# Side-chain replacements in a minibinder against an Imperialibacter Rieske domain-containing protein

The surface this binder covers on the Imperialibacter Rieske domain-containing protein is a patch of β-strands rich in tyrosine, leucine and isoleucine, bordered by loops that mix aspartates with more hydrophobic side chains. All structures here are predicted, and the binding outcomes are computed from their interfaces, not measured.

Target sequence: MIAPIQIWNRVTYPTINSIFAVGLVDMILKKFSWHLWLLIFVLGWSACAPDPSCSDIYLPYVTASFYTVNDAGVETVESVQLDSLWADDADTLLYADTTLSIYGLYVNPEAASTTYHFCLNDTCNSVTFMYDRKEYLISPECGPRFRFQNLTTGFEGFYDSVIVNKPELTLLGEVNVKIYR

Starting 71-residue binder: QYSFKELQKLQKNPKYQEKLKEKLKEFFDEIKEEAKNIDNISKIAEILRDKGFSQIEQVATINILMEKVKQ

Folding the sequences together gives this model.
Amino acid sequence: MIAPIQIWNRVTYPTINSIFAVGLVDMILKKFSWHLWLLIFVLGWSACAPDPSCSDIYLPYVTASFYTVNDAGVETVESVQLDSLWADDADTLLYADTTLSIYGLYVNPEAASTTYHFCLNDTCNSVTFMYDRKEYLISPECGPRFRFQNLTTGFEGFYDSVIVNKPELTLLGEVNVKIYR
Amino acid sequence: QYSFKELQKLQKNPKYQEKLKEKLKEFFDEIKEEAKNIDNISKIAEILRDKGFSQIEQVATINILMEKVKQ
Repeated sequence: MIAPIQIWNRVTYPTINSIFAVGLVDMILKKFSWHLWLLIFVLGWSACAPDPSCSDIYLPYVTASFYTVNDAGVETVESVQLDSLWADDADTLLYADTTLSIYGLYVNPEAASTTYHFCLNDTCNSVTFMYDRKEYLISPECGPRFRFQNLTTGFEGFYDSVIVNKPELTLLGEVNVKIYR
Repeated sequence: QYSFKELQKLQKNPKYQEKLKEKLKEFFDEIKEEAKNIDNISKIAEILRDKGFSQIEQVATINILMEKVKQ
């Protein structure tokens, strides 16, 4: 059984459409080639500055929370009123007339320690934050970054204790320091 | 990179705080439940980072939230 298509080979092809199709494609490709060059050039500019994973969670920043412990040994977060809060190395007060249960405090990134004074009614408690500055290489593109860790504390005044809960100075996880008063 | 004086200035700058409060309004409903429990500092910071807040902006916004939520 022979297919009828092979009998007539008068090739029903649209010659004009074939010529127009080739010419139109060639013209479109030529115009798009120039635009593709511009697009590649623009993408090259954007791709030359890829967003690296240089983000870092480390800052010279300490969170300190206040607690009380009742006679049964139960810890309770406490809001503490202060009429002033300031650091030895700072030019001005950080806070005046504030009541918070957690205080977010920058530490001096150019020193090994920072002392803050928590004052109410002429009574001041001071807390000294001591930390190590370490250089880390995130990647060759990002270069070295500084991280602050190995937090320790000392205090002067009437607080019962000041406990380091998280010794890394990061924005992740729990508060760095618990102050029991 | 940042001096202690620069960090203190940023933390206290009222223009900077107003800018952050305006950015915060756009998605306050997303974080208000997390902000009620200040133990969620890292989760708040993660949300702010996903919204394009820089590390300094995250700290400053967290300080604003801590002042509004007494705990």

The binder initially docks mainly through helix 1, which lies against the target's Ala90, Asp91 and Tyr106, and helix 5, which meets the target's Leu59, Tyr61 and Leu171. Each design is made from the best one so far, called the parent, and compared with it.

## Design 1: I38K

I38K leaves predicted binding unchanged. Ile38, in a binder loop, rests against the target's Ile102, and lysine keeps that contact while also reaching Val77. Its long aliphatic stem can probably stand in for isoleucine. The starting design remains the parent.

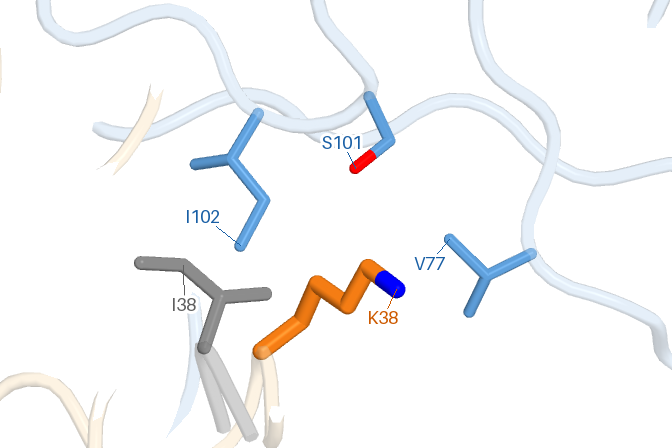
I38K beside the target's Val77, Ser101 and Ile102, with the old side chain gray, the new one orange and target residues blue. Throughout, dashed lines are the polar contacts of just the one model drawn; the text goes by what most predictions agree on, which may be fewer bonds.

## Design 2: I56L

With I56L, predicted binding is improved. Either side chain at this helix 5 position packs against the target's Leu59, so no new partner explains the gain. Leucine may fit more comfortably, and it generally suits a helix better than β-branched isoleucine. This design becomes the parent.

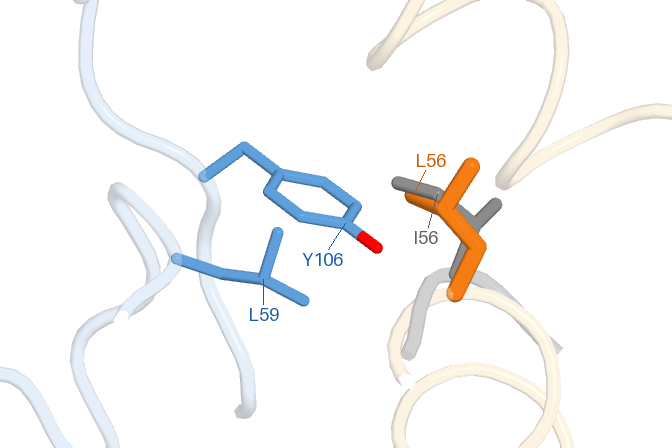
I56L with the target's Leu59 and Tyr106.

## Design 3: Y2Q and E67D

Y2Q and E67D together sharply reduce predicted binding. In the parent, Tyr2 near the binder's N-terminus grazes the target's Pro109, while Glu67 on helix 5 lies against the target's Leu100. The variant cannot be placed reliably, so its contacts are unknown, and this design does not separate the lost ring from the shortened acid. Neither replacement is kept.

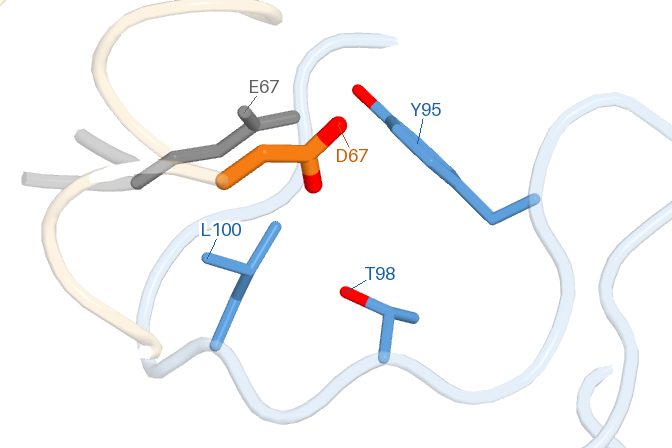
E67D near the target's Tyr95, Thr98 and Leu100.

## Design 4: Y2F, K5R and Q55L

Predicted binding is unchanged by Y2F, K5R and Q55L. Phe2 brushes the target's Pro109 as tyrosine does, and Arg5 on helix 1 preserves the salt bridge to the target's Asp91. On helix 5, Leu55 gives up glutamine's hydrogen bond to the target's Asp56 backbone but adds packing with Leu171. Those effects may cancel. The parent stays.

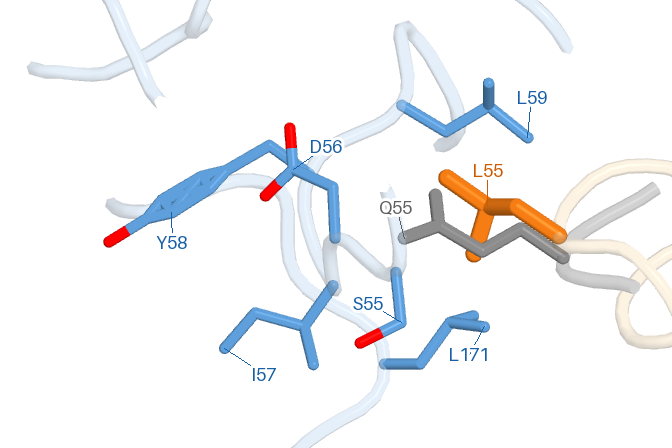
Q55L against the target's Ser55 to Leu59 stretch and Leu171.

## Design 5: Q1E, F4Y and A45P

Combining Q1E, F4Y and A45P greatly reduces predicted binding, leaving no dependable model of the complex. The parent's Gln1 contacts the target's Phe146, its Ala45 skims the target's Leu171, and its Phe4 nestles among target residues including Ala87, Tyr106 and Val107. An added hydroxyl could crowd that pocket, and proline could distort helix 4, but neither is tested alone. All three are dropped.

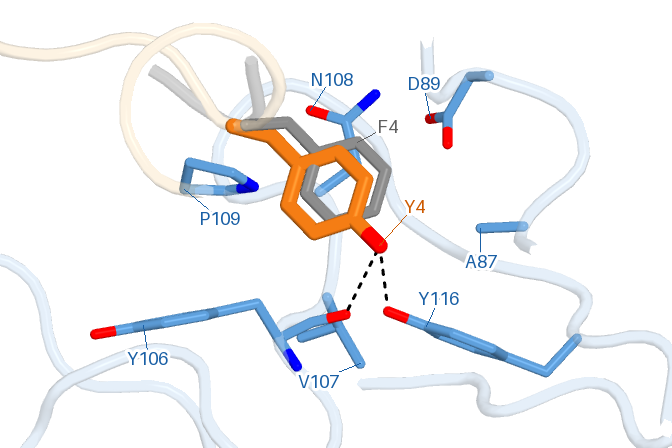
F4Y among target residues including Ala87, Tyr106, Val107 and Tyr116.

## Design 6: Q11L and L56G

For Q11L with L56G, predicted binding is far below the parent's. Gln11 on helix 1 normally lies against the target's Leu94 and Tyr106 and hydrogen-bonds to the Gly104 backbone. A leucine side chain cannot make that bond, while glycine at binder position 56 offers nothing to the target's Leu59 and tends to loosen helices. Either might explain why no convincing docking emerges. The pair is discarded.

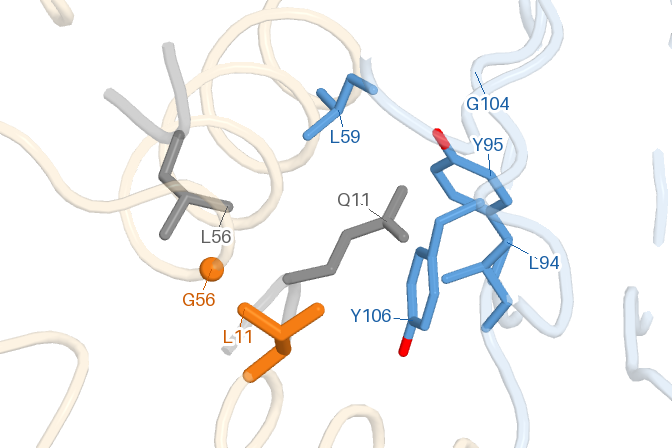
Q11L and L56G with the target's Leu59, Leu94, Gly104 and Tyr106.

## Design 7: K5R

On its own, K5R leaves predicted binding essentially unchanged. Arginine loses lysine's packing against the target's Asp91 but retains the salt bridge, suggesting that either positive side chain serves. The parent keeps Lys5.

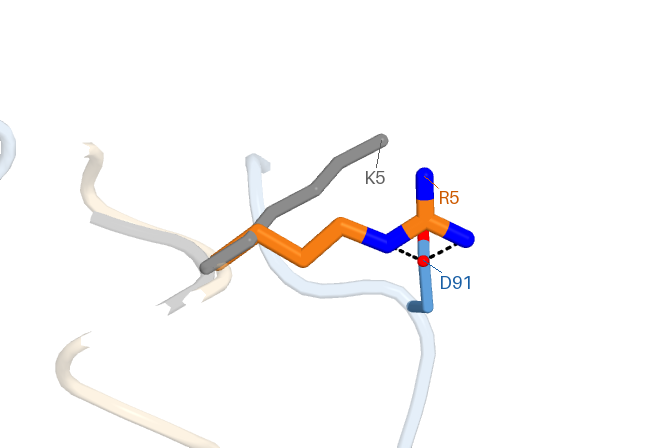
K5R beside the target's Asp91.

## Design 8: V59T and E67A

Predicted binding holds steady with V59T and E67A, both on helix 5. Threonine, similar in shape to valine, keeps the contacts with the target's Tyr61, Tyr106 and Leu171, adding one with Leu59 and a hydrogen bond to Tyr106. The binder's Ala67 only just reaches the target's Leu100. Gains and losses may balance, or both may be small. Neither replacement goes forward.

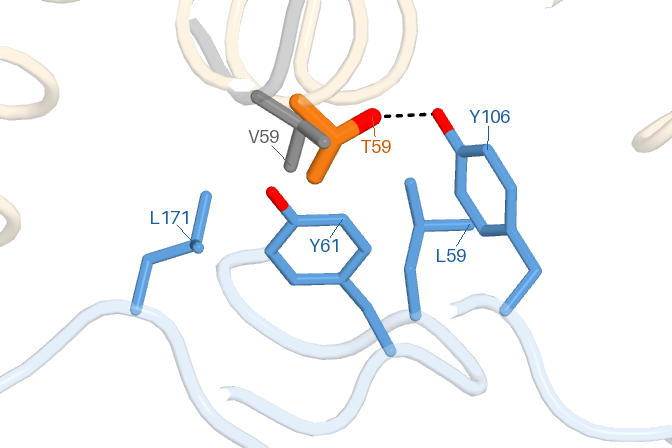
V59T surrounded by the target's Leu59, Tyr61, Tyr106 and Leu171.

## Design 9: K5E, Q55F and V59N

K5E, Q55F and V59N bring a large reduction in predicted binding. With the variant's placement uncertain, only the parent's contacts offer clues. Glu5 would face a like charge in the target's Asp91, Phe55 would lose the hydrogen bond to the target's Asp56 backbone, and Asn59 would put an amide in a largely hydrophobic site. Any could contribute, and the parent stands.

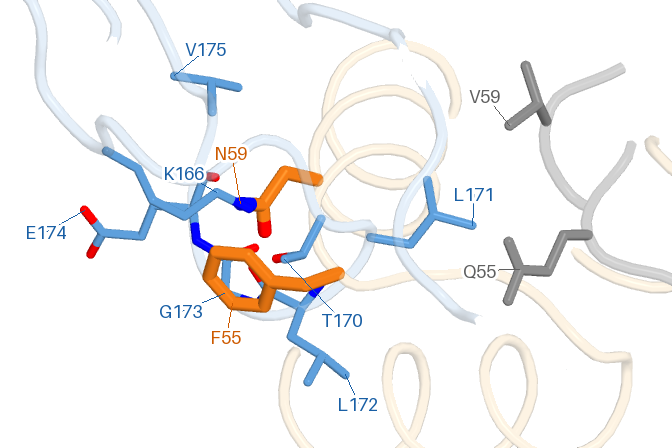
Q55F and V59N, with the variant laid onto the parent's pose, shown with the target's Lys166 and Thr170 to Val175.

## Design 10: E67D

E67D alone reduces predicted binding. One methylene shorter, aspartate no longer holds the target's Leu100, and the binder's Ile41 also loses its packing with the target's Thr63. Since alanine is tolerated here alongside V59T, reach may be only part of the story; aspartate's poor helix propensity could matter too. Glu67 stays.

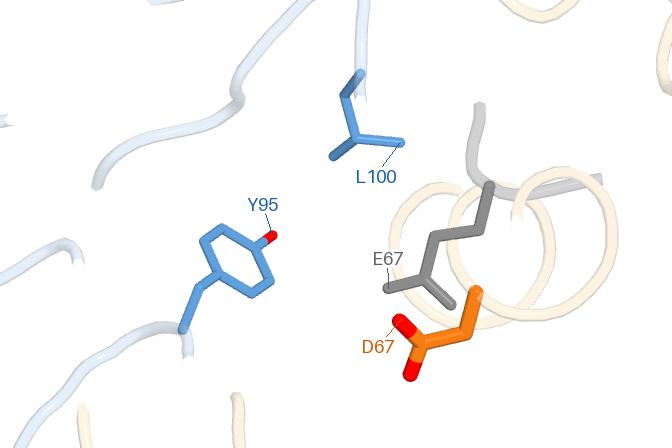
E67D with the target's Tyr95 and Leu100.

## Design 11: S3E, F4H and Q58M

Predicted binding is strongly reduced by S3E, F4H and Q58M, and no trustworthy complex results. In the parent, Ser3 lightly contacts the target's Pro109, and Gln58 on helix 5 leans on the target's Leu171. Polar histidine plausibly fills the Phe4 pocket poorly, though the accompanying replacements may share the blame. None is retained.

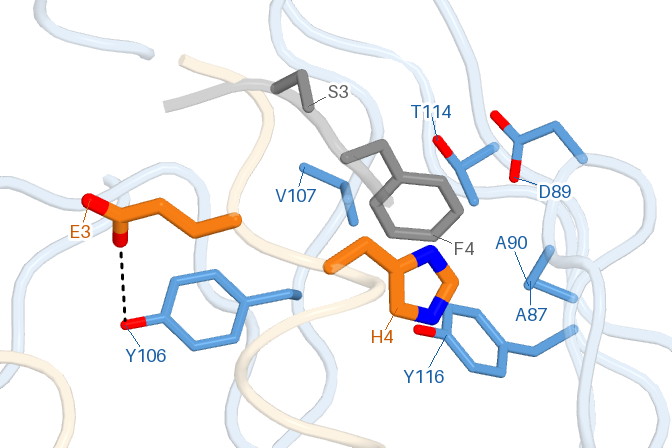
F4H and S3E with target residues including Ala87, Asp89, Tyr106 and Thr114.

## Design 12: Q17R, E26D and I41L

Q17R, E26D and I41L improve predicted binding. Binder positions 17, in helix 2, and 26, in a loop, make no lasting target contact before or after. On helix 4, Leu41 trades packing against the target's Thr63 for light contacts with Thr63, Leu171, Gly173 and Val175. Meanwhile the binder's Glu67 gains packing and a hydrogen bond with the target's Tyr95. A small shift in seating may be responsible, but no single replacement can be credited. All three enter the new parent.

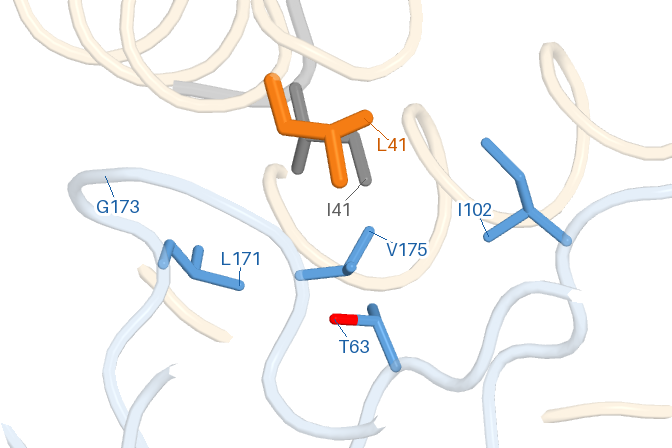
I41L near the target's Thr63, Leu171, Gly173 and Val175.

## Design 13: L7M and D39N

With L7M and D39N, predicted binding is greatly reduced. On helix 1, Met7 keeps leucine's contact with the target's Tyr106 but loses Pro60, while Asn39 in a binder loop newly grazes the target's Gly173 and Glu174. Although hydrogen bonds to the target backbone appear elsewhere, Phe4 loses the target's Ala90, and Gln11 loses the target's Leu94 and Gly104. This suggests that helix 1 sits less well. The parent is kept.

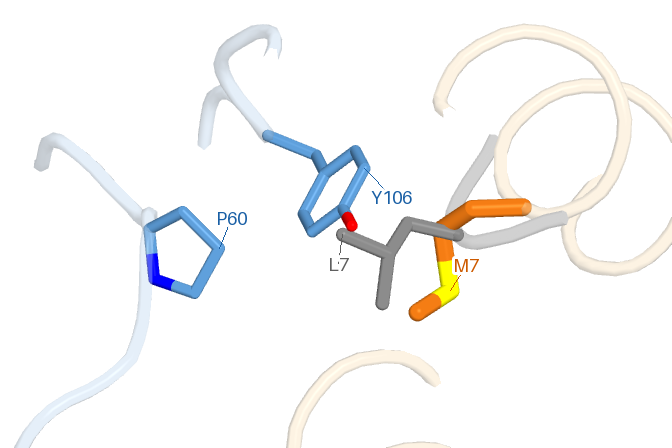
L7M with the target's Pro60 and Tyr106.

## Design 14: Q1S and Y2F

Pairing Q1S with Y2F gives improved predicted binding. Ser1 sheds glutamine's faint contacts with the target's Ile57, Arg145 and Phe146, and Phe2 still just meets the target's Pro109. Farther away, the binder's Met66 gains packing with the target's Thr63. The local contacts do not explain the gain, and neither replacement is tested alone. Both carry forward.

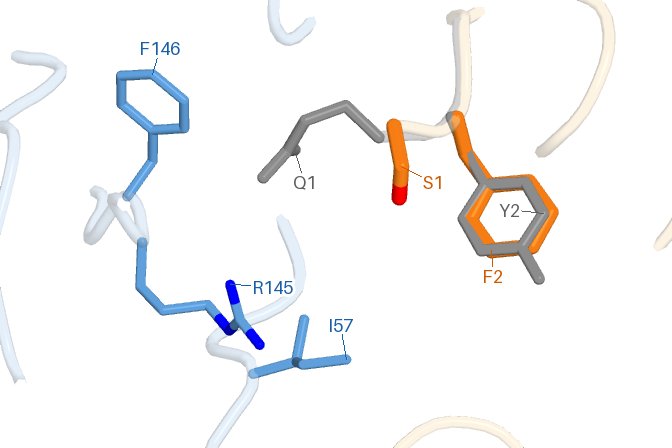
Q1S and Y2F with the target's Ile57, Arg145 and Phe146.

## Design 15: L7P

L7P severely reduces predicted binding. The parent's Leu7 sits against the target's Pro60, Tyr106 and Pro109, whereas the variant has no credible docked position. Proline lacks both leucine's reach and a backbone NH, so it probably sacrifices packing and disturbs helix 1. Leu7 is retained.

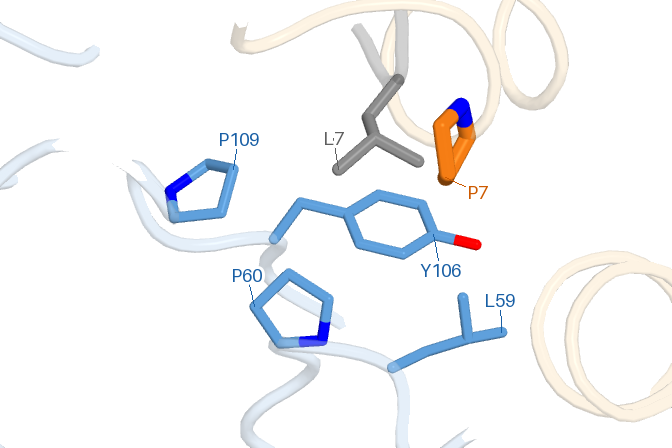
L7P, with the variant laid onto the parent's pose, near the target's Pro60, Tyr106 and Pro109.

## Design 16: Q8N, L56E and Q71E

After Q8N, L56E and Q71E, predicted binding is much reduced and the binder's placement is unresolved. The parent's Gln8 on helix 1 hydrogen-bonds to the target's Tyr116, and its terminal Gln71 to the target's Ser101. Asparagine may fall short, Glu71 may alter the terminal bond, and Glu56 would press a charge against the target's Leu59. The causes cannot be separated, and the parent stays.

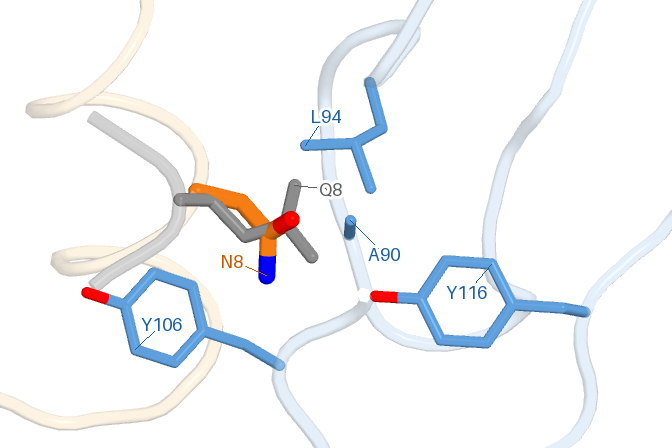
Q8N with the target's Ala90, Leu94, Tyr106 and Tyr116.

## What this target wants from a binder

Design 14 is the best overall, carrying Q1S, Y2F, Q17R, E26D, I41L and I56L. Its predicted binding is greatly improved over the start, and its interface is modelled with confidence.

Its sequence: SFSFKELQKLQKNPKYREKLKEKLKDFFDEIKEEAKNIDNLSKIAEILRDKGFSQLEQVATINILMEKVKQ

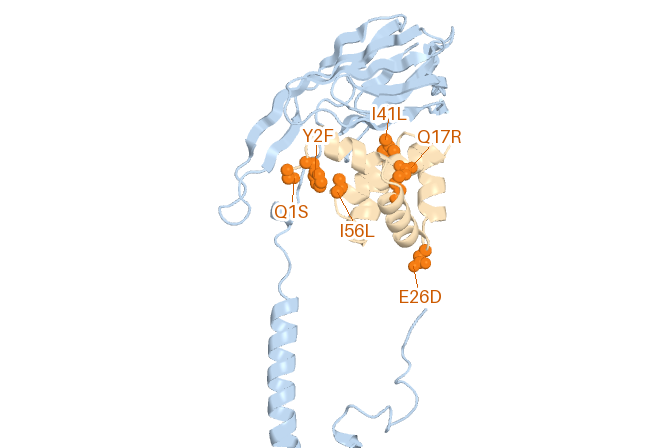
The whole final complex, with the target pale blue, the binder pale orange and side chains that differ from the start as orange spheres.

The predictions favor hydrophobic packing around the target's Tyr106, edged with polar contacts. On binder helix 1, that means Phe4 in its pocket, Leu7 against the target's Pro60, and glutamines at 8 and 11 bonding to the target's Tyr116 and Gly104. Lysine or arginine at position 5 pairs with the target's Asp91.

On helix 5, they favor leucine over isoleucine at 56, a compact valine or possibly threonine at 59, and glutamate over aspartate at 67. The binder's Asn63 hydrogen-bonds to the target's Tyr61 but is never varied, while position 38 accepts isoleucine or lysine.

The clearest things to avoid are proline at binder position 7 and aspartate at 67. More polar rings at 4, glycine or glutamate at 56, a negative charge at 5, methionine at 7 and asparagine at 59 also look unfavorable in the predictions, though that evidence comes only from combined replacements.